A surface that sets exposed aromatic and aliphatic side chains among charges of both signs poses a double problem: a binder must cover the hydrophobic groups while giving any polar group it buries a substitute for water. One such site lay on aminodeoxychorismate/anthranilate synthase component II from Flavobacteriales, and the binder was a nanobody. All structures here were modeled, so every effect on binding should be read as a prediction, not a measurement.

Target sequence: MSMREDMRVCLCERSNLRPMRITLFDNHDSFTWNLAHDLGRFGWTVNVVREGAWTADHWVQTDALVLSPGPGLPEEHAQLMDVTAEALRRGVPTLGVCLGMQALAVHAGGTLRNLEAPLHGRRSAMTVDAAAATCGPLGTMWEGLGPSMEVGHYHSWVVEEESLPAGWHVNARSSQGVPMAMGHESLPVAGVQFHPESVLTPQGRDLLRGWGEAAQRCLAISASNVSLNFS

Starting nanobody: QVQLVESGGGLVQAGGSLRLSCAASGSIFSVTEMGWYRQAPGKQRDFLAVITEDGITFYADSVKGRFTISRDNAKNTAYLQMNSLKVEDTAVYYCAARLFTPSSKNYWGQGTQVTVSS

Co-folded model of the target and the binder:
């Protein structure tokens, strides 16, 4: 069976499968709950786990992970970096939002820079890369979005694109060329620097739905591969 | 440094109304967004509504049409008008604010109890 046929005919997509369980790792941001509400609208279970409360049992209960916004820098959140590293090691589909995107980049060995003139509380258009929808396991999250999206800005730190190792791609940029989204060509991870939960990001819920659907496909592919390995 | 104080909670009969207030103080920065949330015993915190400084709003589906968020920028105060209250609306109600600052630092009030009797 071809890889394309496995995905198309995958019987694990049958309607009686339990809802995907998203864990939202809360970095002490009040707007984590806006994210939880938005993600919960698509039939998925969303469980919010605050930084400091994460335990090994949460991995058993997590199908996909969202890393919330939060104050400061990723390395100031020791549990954030440990959870990030373990999610990638386990191959858990992951979305990093704002601080969470930065955690993914720092984990990969990338660096951050401070913006000279941040646009806090403002919206502007970003350009979605034409290849974003075909980039890696989560690329389909971008289908139907772009080439331009209006997004809300709440950050002062951004990822240095040149510091990202091979395999990472910037999927969207501000008009000033700032990386606003990234993905990986083979890992089921994505990051967005903007806030899809903000009222200033009108298509943000469409993006969250797209991510969740892509994560479900990743999980379905993994289940099919395990079934085919009859050792 | 930033303090948020909720008020206006209390006991109300089903079908009744309450108006919650959340006053923000102690900041030289503009409050860009204010939101209302609630938490019933044994449940996760729920998002209810958010309003920006220029008046753009968004509501959770569960309260749309019954609750109205508004704000008075001169007083740095947000309000939640709650109409047609149900027993299921019983919870501690929390206010949160985001400031126009370099960080997304979290600012929560202490909460105010709303109890809806049948």
């Amino acid at each position: 069976m071809s890889m394309r046929e496995d995905m198309r005919v995958c019987l694990c997509e049958r309607s009686n499968l339990r809802p995907m369980r998203i864990t939202l790792f809360d970095n002490h941001d009040s707007f984590t709950w806006n994210l939880a509400h938005d993600l919960g609208r698509f039939g998925w279970t969303v469980n919010v786990v605050r930084e400091g409360a994460w335990t090994a049992d949460h991995w058993v209960q997590t199908d996909a992970l969202v890393l919330s916004p939060g104050p400061g820098l990723p390395e100031e959140h020791a549990q954030l970096m440990d959870v990030t590293a373990e999610a990638l090691r386990r191959g858990v589909p992951t979305l990093g939002v704002c601080l969470g995107m930065q955690a993914l980049a720092v984990h990969a060995g990338g660096t951050l820079r401070n913006l000279e003139a941040p646009l806090h509380g403002r919206r502007s258009a970003m350009t979605v890369d034409a290849a974003a929808a075909t980039c890696g396991p989560l690329g389909t999250m971008w289908e139907g979005l772009g080439p331009s999206m209006e997004v809300g800005h709440y950050h002062s730190w951004v990822v240095e694109e040149e510091s990202l190792p091979a395999g990472w791609h910037v999927n969207a940029r501000s008009s000033q060329g700032v990386p606003m989204a990234m993905g990986h060509e083979s890992l089921p991870v994505a990051g967005v620097q903007f806030h899809p939960e903000s009222v200033l990001t009108p298509q943000g819920r469409d993006l969250l739905r797209g991510w969740g659907e892509a994560a479900q496909r990743c999980l379905a592919i993994s289940a099919s591969n395990v079934s085919l390995n009859f050792s | 440094q930033v303090q948020l104080v909720e008020s206006g909670g209390g006991l109300v009969q089903a079908g009744g109304s309450l108006r919650l207030s959340c006053a923000a103080s102690g900041s030289i920065f503009s409050v860009t967004e204010m939101g209302w949330y609630r938490q019933a015993p044994g449940k996760q915190r729920d998002f209810l509504a958010v309003i920006t400084e220029d008046g753009i709003t968004f509501y959770a589906d569960s309260v749309k049409g019954r609750f109205t968020i508004s704000r008075d920028n001169a007083k740095n105060t947000a309000y939640l008008q709650m109409n047609s209250l149900k027993v299921e609306d019983t919870a501690v109600y929390y206010c949160a604010a985001r400031l126009f600052t370099p960080s997304s630092k979290n600012y929560w009030g202490q909460g105010t109890q709303v109890t809806v009797s049948s």

Residues were numbered sequentially along each chain, not by an antibody scheme. At the outset, the nanobody's framework residues Tyr37, Gln44, Arg45, Phe47 and Trp108 gathered around target Trp33, while its CDR loops reached target Asp29, Phe31, Tyr154 and Val199. Each mutant was made from, and compared with, the best design so far, called the template.

Changing phenylalanine 100 to glutamine in CDR3 made predicted binding far weaker. The ring had rested against target His120, and the mutant could not be placed reliably on the target. A flexible amide was presumably a poor substitute for a broad aromatic face.

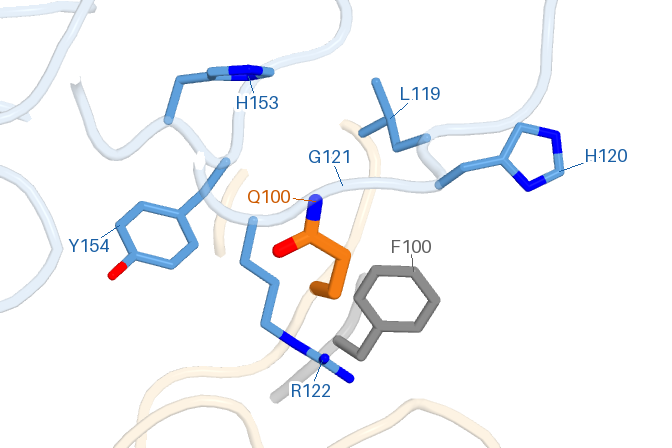
Phenylalanine 100 (gray) to glutamine (orange), with target residues including His120, Arg122 and Tyr154 in blue. Each close-up shows one of several predicted models, with close polar atoms joined by dashes; a bond that most other predictions lack is treated as absent in the text.

A double change in CDR3, threonine 101 to aspartate and proline 102 to phenylalanine, was far inferior by the score. Thr101 had lacked a steady partner, whereas the Pro102 backbone had hydrogen-bonded to target Ser156. No dependable binding geometry emerged, and this mutant alone could not apportion the blame.

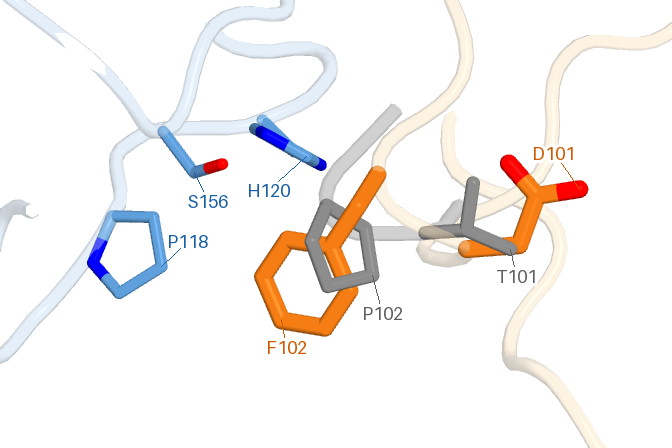
Threonine 101 to aspartate and proline 102 to phenylalanine, near target Pro118, His120 and Ser156.

The predicted effect of arginine 98 to leucine, also in CDR3, was strongly negative. Arginine had formed a salt bridge with target Asp29 and lain against Phe31 and Tyr154. Leucine offered hydrocarbon but no charge, a likely reason that the mutant found no convincing position.

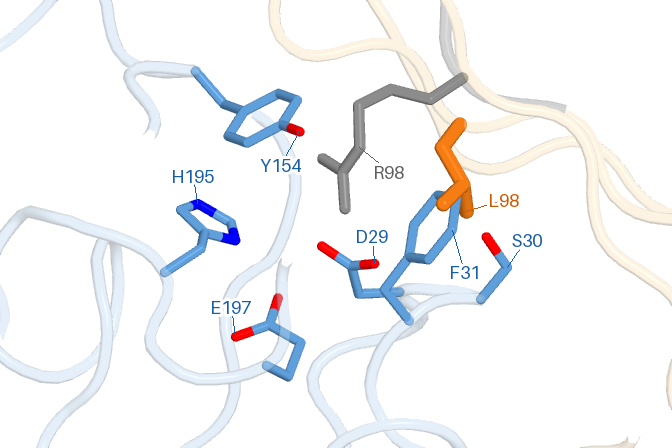
Arginine 98 to leucine, overlaid on the template's pose beside target Asp29, Phe31 and Tyr154.

On its own, proline 102 to phenylalanine was predicted to impair binding severely. The complex became too uncertain to show whether the backbone bond to target Ser156 survived. This change therefore did harm without the neighboring aspartate, perhaps because proline's restricted backbone had shaped CDR3.

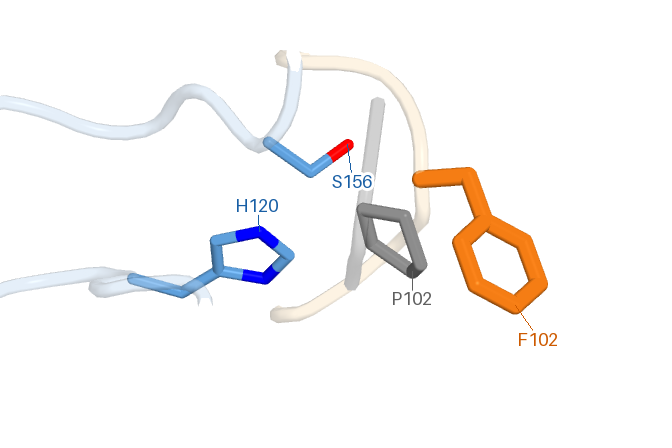
Proline 102 to phenylalanine, with target His120 and Ser156.

With serine 104 to tyrosine, predicted binding was far stronger. The small CDR3 serine had only grazed target Gly70 and Pro71. Tyrosine lay against target Asp29, Gly70, Tyr154 and His195 and hydrogen-bonded to Asp29, apparently filling vacant space while carrying a hydroxyl out to a polar partner. This mutant became the template.

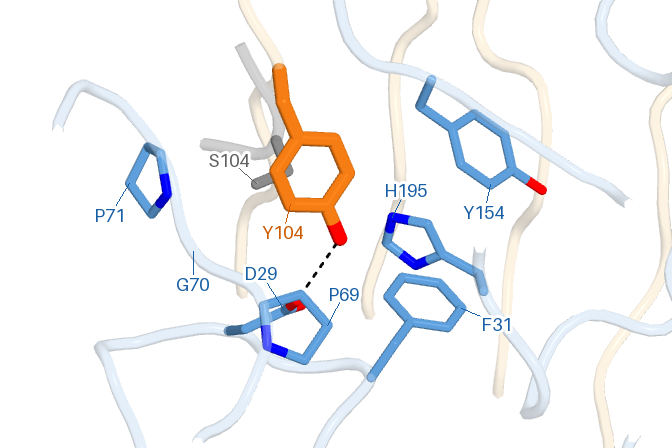
Serine 104 to tyrosine, among target Asp29, Gly70, Tyr154 and His195.

Threonine 32 to valine, in CDR1, was inferior by the score. Packing shifted from target Arg122 to Tyr154, and the nanobody's Gln44 lost a hydrogen bond to the backbone of target Val46. Since the two side chains are similar in shape, the hydroxyl probably suited this polar neighborhood better than a methyl group.

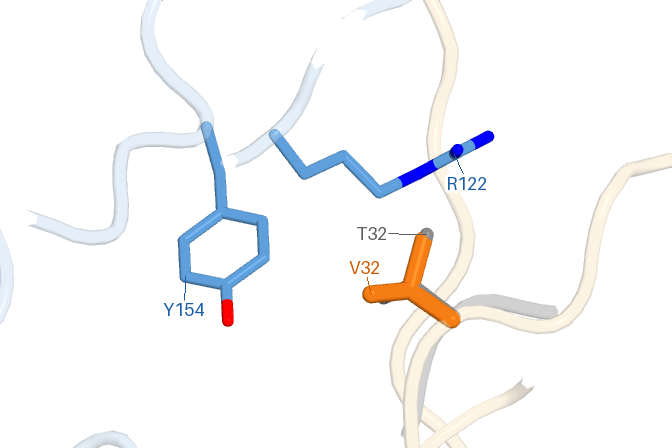
Threonine 32 to valine, beside target Arg122 and Tyr154.

Changing tyrosine 104 to alanine had a large negative predicted effect. Alanine merely brushed target Gly70, Pro71 and Tyr154, and the hydrogen bond to Asp29 was gone. Like serine, it seemed too short to occupy the space among these target loops.

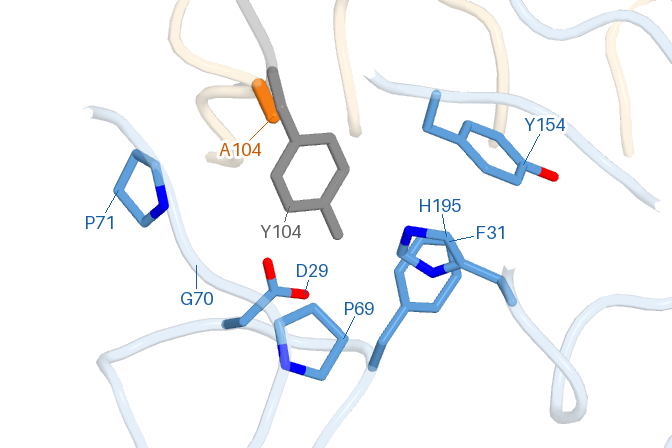
Tyrosine 104 to alanine, with target Asp29, Gly70, Pro71 and Tyr154.

Together, glutamate 33 to valine in CDR1 and arginine 98 to leucine were predicted to impair binding greatly. In the template, both residues touched target Phe31, and Glu33 hydrogen-bonded to target Tyr154 and Ser198. Arg98 now paired with target Glu197 instead of Asp29 and hydrogen-bonded to His195. Neither aliphatic replacement could sustain that polar network, and the mutant had no trustworthy placement, but the cost of Val33 itself remained unknown.

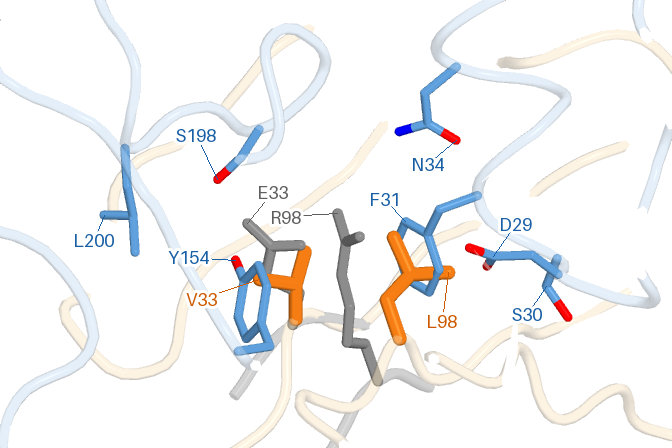
Glutamate 33 to valine and arginine 98 to leucine, overlaid on the template's pose near target Phe31, Tyr154 and Ser198.

Arginine 98 to leucine alone, made in the Tyr104 template, was far inferior by the score. Once more the orientation on the target was unresolved. The added tyrosine evidently could not compensate for losing arginine's bonds to target His195 and Glu197.

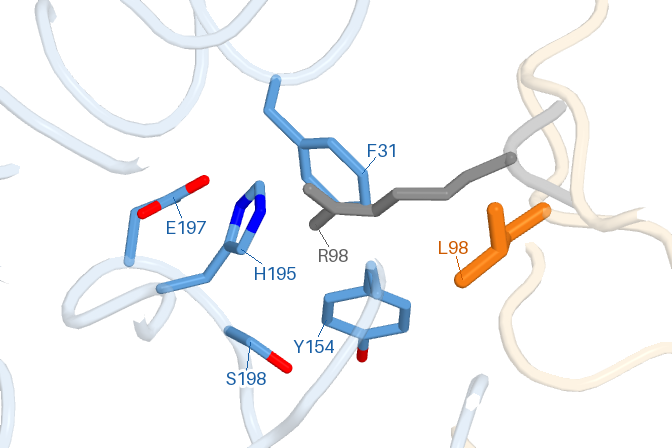
Arginine 98 to leucine, with target Phe31, Tyr154, His195 and Glu197.

In CDR2, phenylalanine 58 to aspartate was predicted to improve binding. The ring had contacted target His37, Val199 and Arg205, whereas the carboxylate formed a salt bridge with Arg205. That pairing seemingly outweighed both the lost packing and the nearby like charge of target Asp38. Elsewhere, the nanobody's Tyr107 gained a backbone hydrogen bond to target Ser30, and its Asn106 lost a hydrogen bond to target Asp29. Asp58 joined Tyr104 in the template.

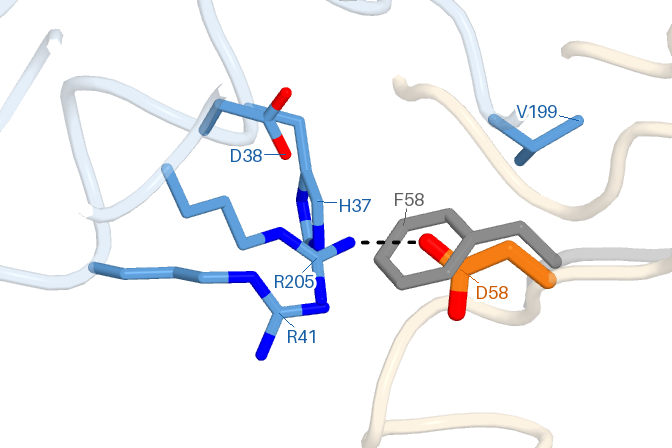
Phenylalanine 58 to aspartate, near target His37, Asp38, Val199 and Arg205.

When threonine 32 to valine was made in this template, predicted binding was weaker. Valine preserved the packing against target Arg122 and Tyr154 but could not reproduce the hydrogen bond that threonine now made to Arg122, again suggesting a use for the hydroxyl. The backbone bond from nanobody Tyr107 to target Ser30 also disappeared.

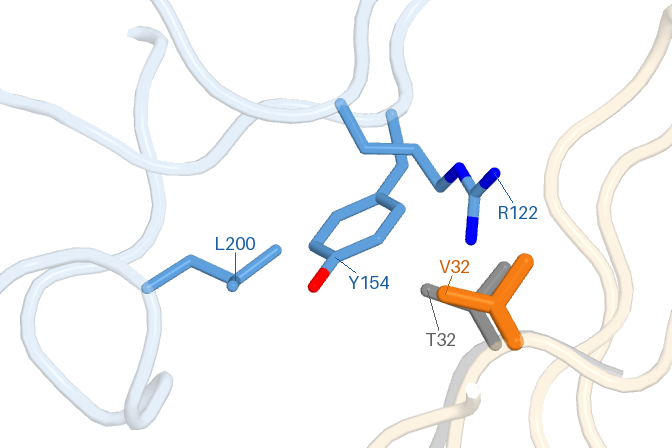
Threonine 32 to valine, with target Arg122, Tyr154 and Leu200.

For arginine 98 to glycine combined with phenylalanine 100 to isoleucine, the predicted effect was strongly negative. The pair removed both the salt bridge to target Glu197 and a ring that by then rested on target Gly121 and Arg122. No credible complex was obtained, and the two contributions could not be separated.

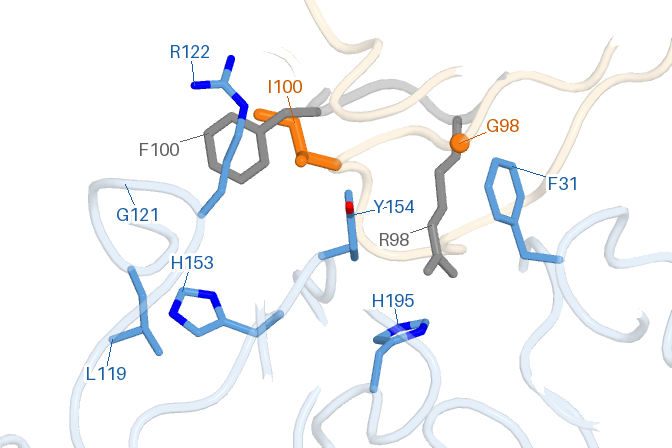
Arginine 98 to glycine and phenylalanine 100 to isoleucine, overlaid on the template's pose near target Phe31, Arg122 and Tyr154.

Arginine 98 to serine left predicted binding far weaker. Serine kept only marginal contact with target Phe31 and gave up Tyr154, His195 and Glu197. Other contacts rearranged, with nanobody Glu33 losing its hydrogen bond to target Ser198. Taken with leucine, this suggested that neither polarity nor hydrophobic bulk could replace arginine's combination of reach and charge.

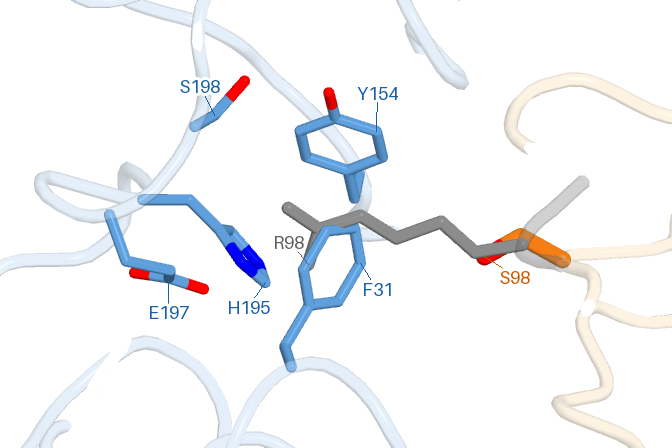
Arginine 98 to serine, among target Phe31, Tyr154, His195 and Glu197.

The mutant carrying threonine 52 to serine in CDR2 and tyrosine 107 to phenylalanine in CDR3 was superior by the score. Local contacts did not explain this: Ser52 had less contact with target Val199 and Leu200, and Phe107 lacked the backbone bond to target Ser30. However, nanobody Glu33 gained packing on target Val199 and a hydrogen bond to its backbone, and nanobody Phe100 reached target Ser156. These gains may have outweighed the loss of a salt bridge from Glu53 to target Arg122 and of Tyr104's contact with target His195. Both changes entered the template, though neither could be credited alone.

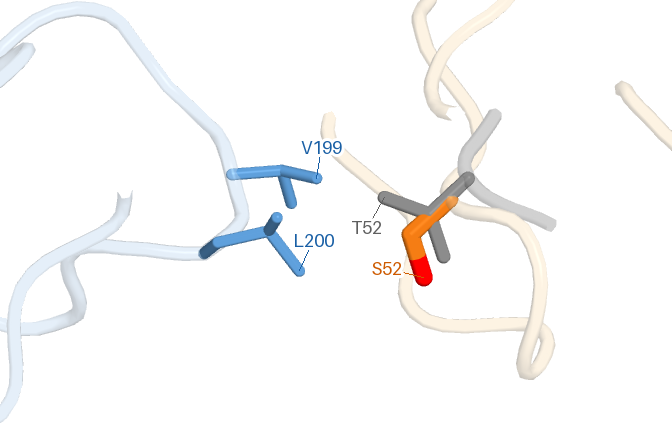
Threonine 52 to serine, beside target Val199 and Leu200.

Tyrosine 104 to arginine was predicted to impair binding severely. Arginine still lay against target Tyr154, but lost Gly70 and, despite its charge, did not pair with Asp29. Nanobody Glu33 also lost its bond to the target Val199 backbone. Length alone thus seemed insufficient where a rigid, hydroxyl-bearing ring had fitted.

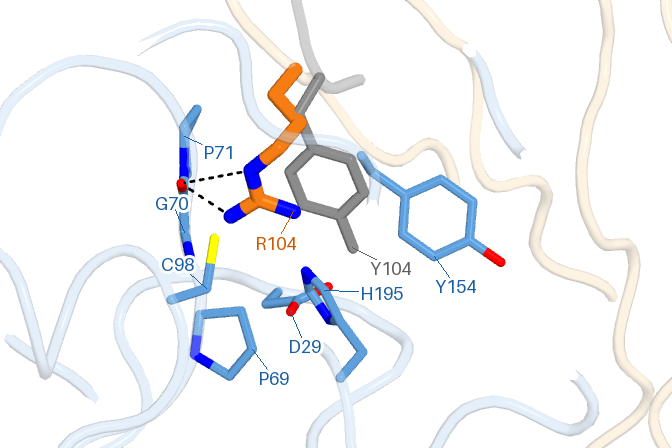
Tyrosine 104 to arginine, with target Asp29, Gly70, Tyr154 and His195.

Changing threonine 57 to tyrosine in CDR2 left predicted binding essentially unchanged. Either side chain only skimmed target Val199, so the larger ring added little. A salt bridge from nanobody Asp54 to target Arg123 and a backbone hydrogen bond from nanobody Tyr59 to target Arg41 were lost without evident net cost. The template kept its threonine.

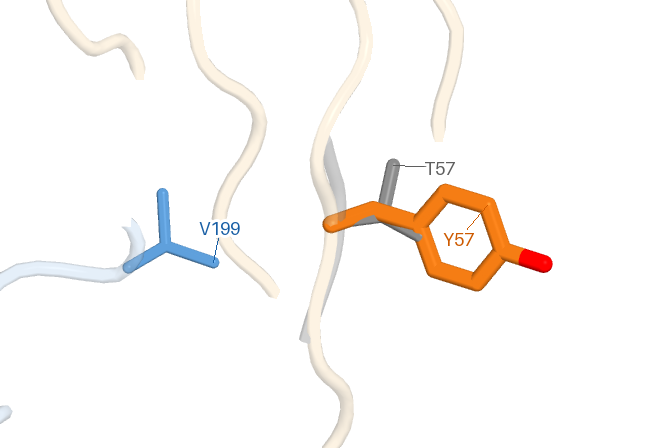
Threonine 57 to tyrosine, near target Val199.

The predicted effect of glycine 35 to proline, in CDR1, was negative. Proline packed against target Phe31, which glycine had hardly reached, but nanobody Ala96 lost contact with that ring, and Phe100 left target Tyr154 and Ser156. New hydrogen bonds to target Asp29 and Ser30 did not make up the difference. Proline may have crowded its neighbors or strained the backbone.

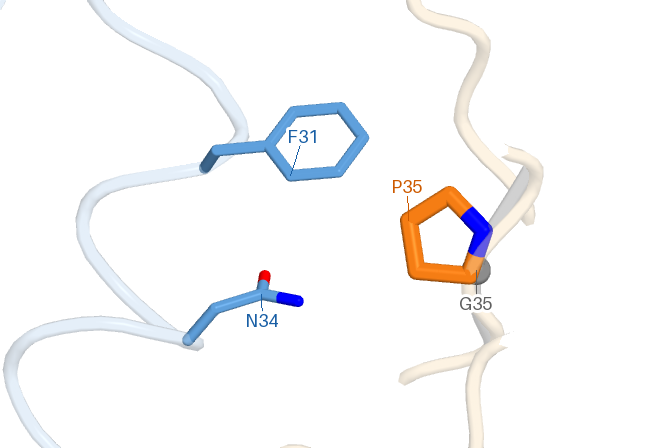
Glycine 35 to proline, with target Phe31 and Asn34.

The best design overall combined threonine 52 to serine, phenylalanine 58 to aspartate, serine 104 to tyrosine and tyrosine 107 to phenylalanine. Its interface was modeled with confidence, and its predicted binding was far stronger than that of the starting nanobody.

Final sequence: QVQLVESGGGLVQAGGSLRLSCAASGSIFSVTEMGWYRQAPGKQRDFLAVISEDGITDYADSVKGRFTISRDNAKNTAYLQMNSLKVEDTAVYYCAARLFTPSYKNFWGQGTQVTVSS

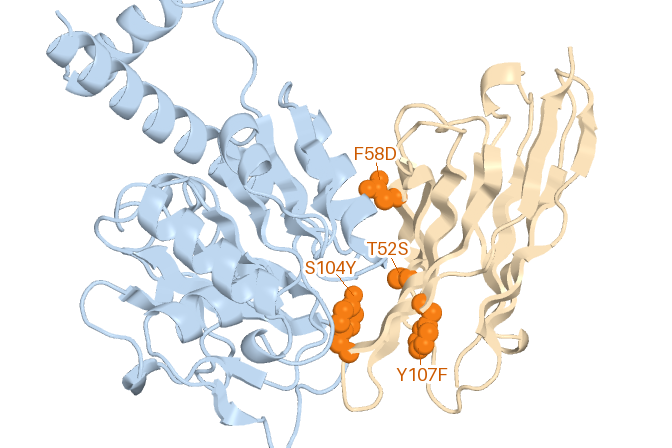
The whole final complex, with the target pale blue, the nanobody pale orange and the changed side chains as orange spheres.

The predictions favored a binder that covered target Phe31 and Tyr154 with side chains able to bond to the surrounding polar groups. The clearest preferences were for arginine at nanobody position 98, reaching target His195 and Glu197, and tyrosine at 104, bonding to target Asp29. They also favored an aromatic ring at 100, proline at 102, threonine's hydroxyl at 32, glycine at 35 and a carboxylate at 58 facing target Arg205, with Ser52 and Phe107 supported only as a pair. Nanobody Glu33 and the framework around target Trp33 carried much of the remaining modeled interface, although neither was tested in isolation. The changes to avoid were small or aliphatic residues at 98, small or cationic ones at 104, glutamine at 100, phenylalanine at 102, valine at 32 and proline at 35.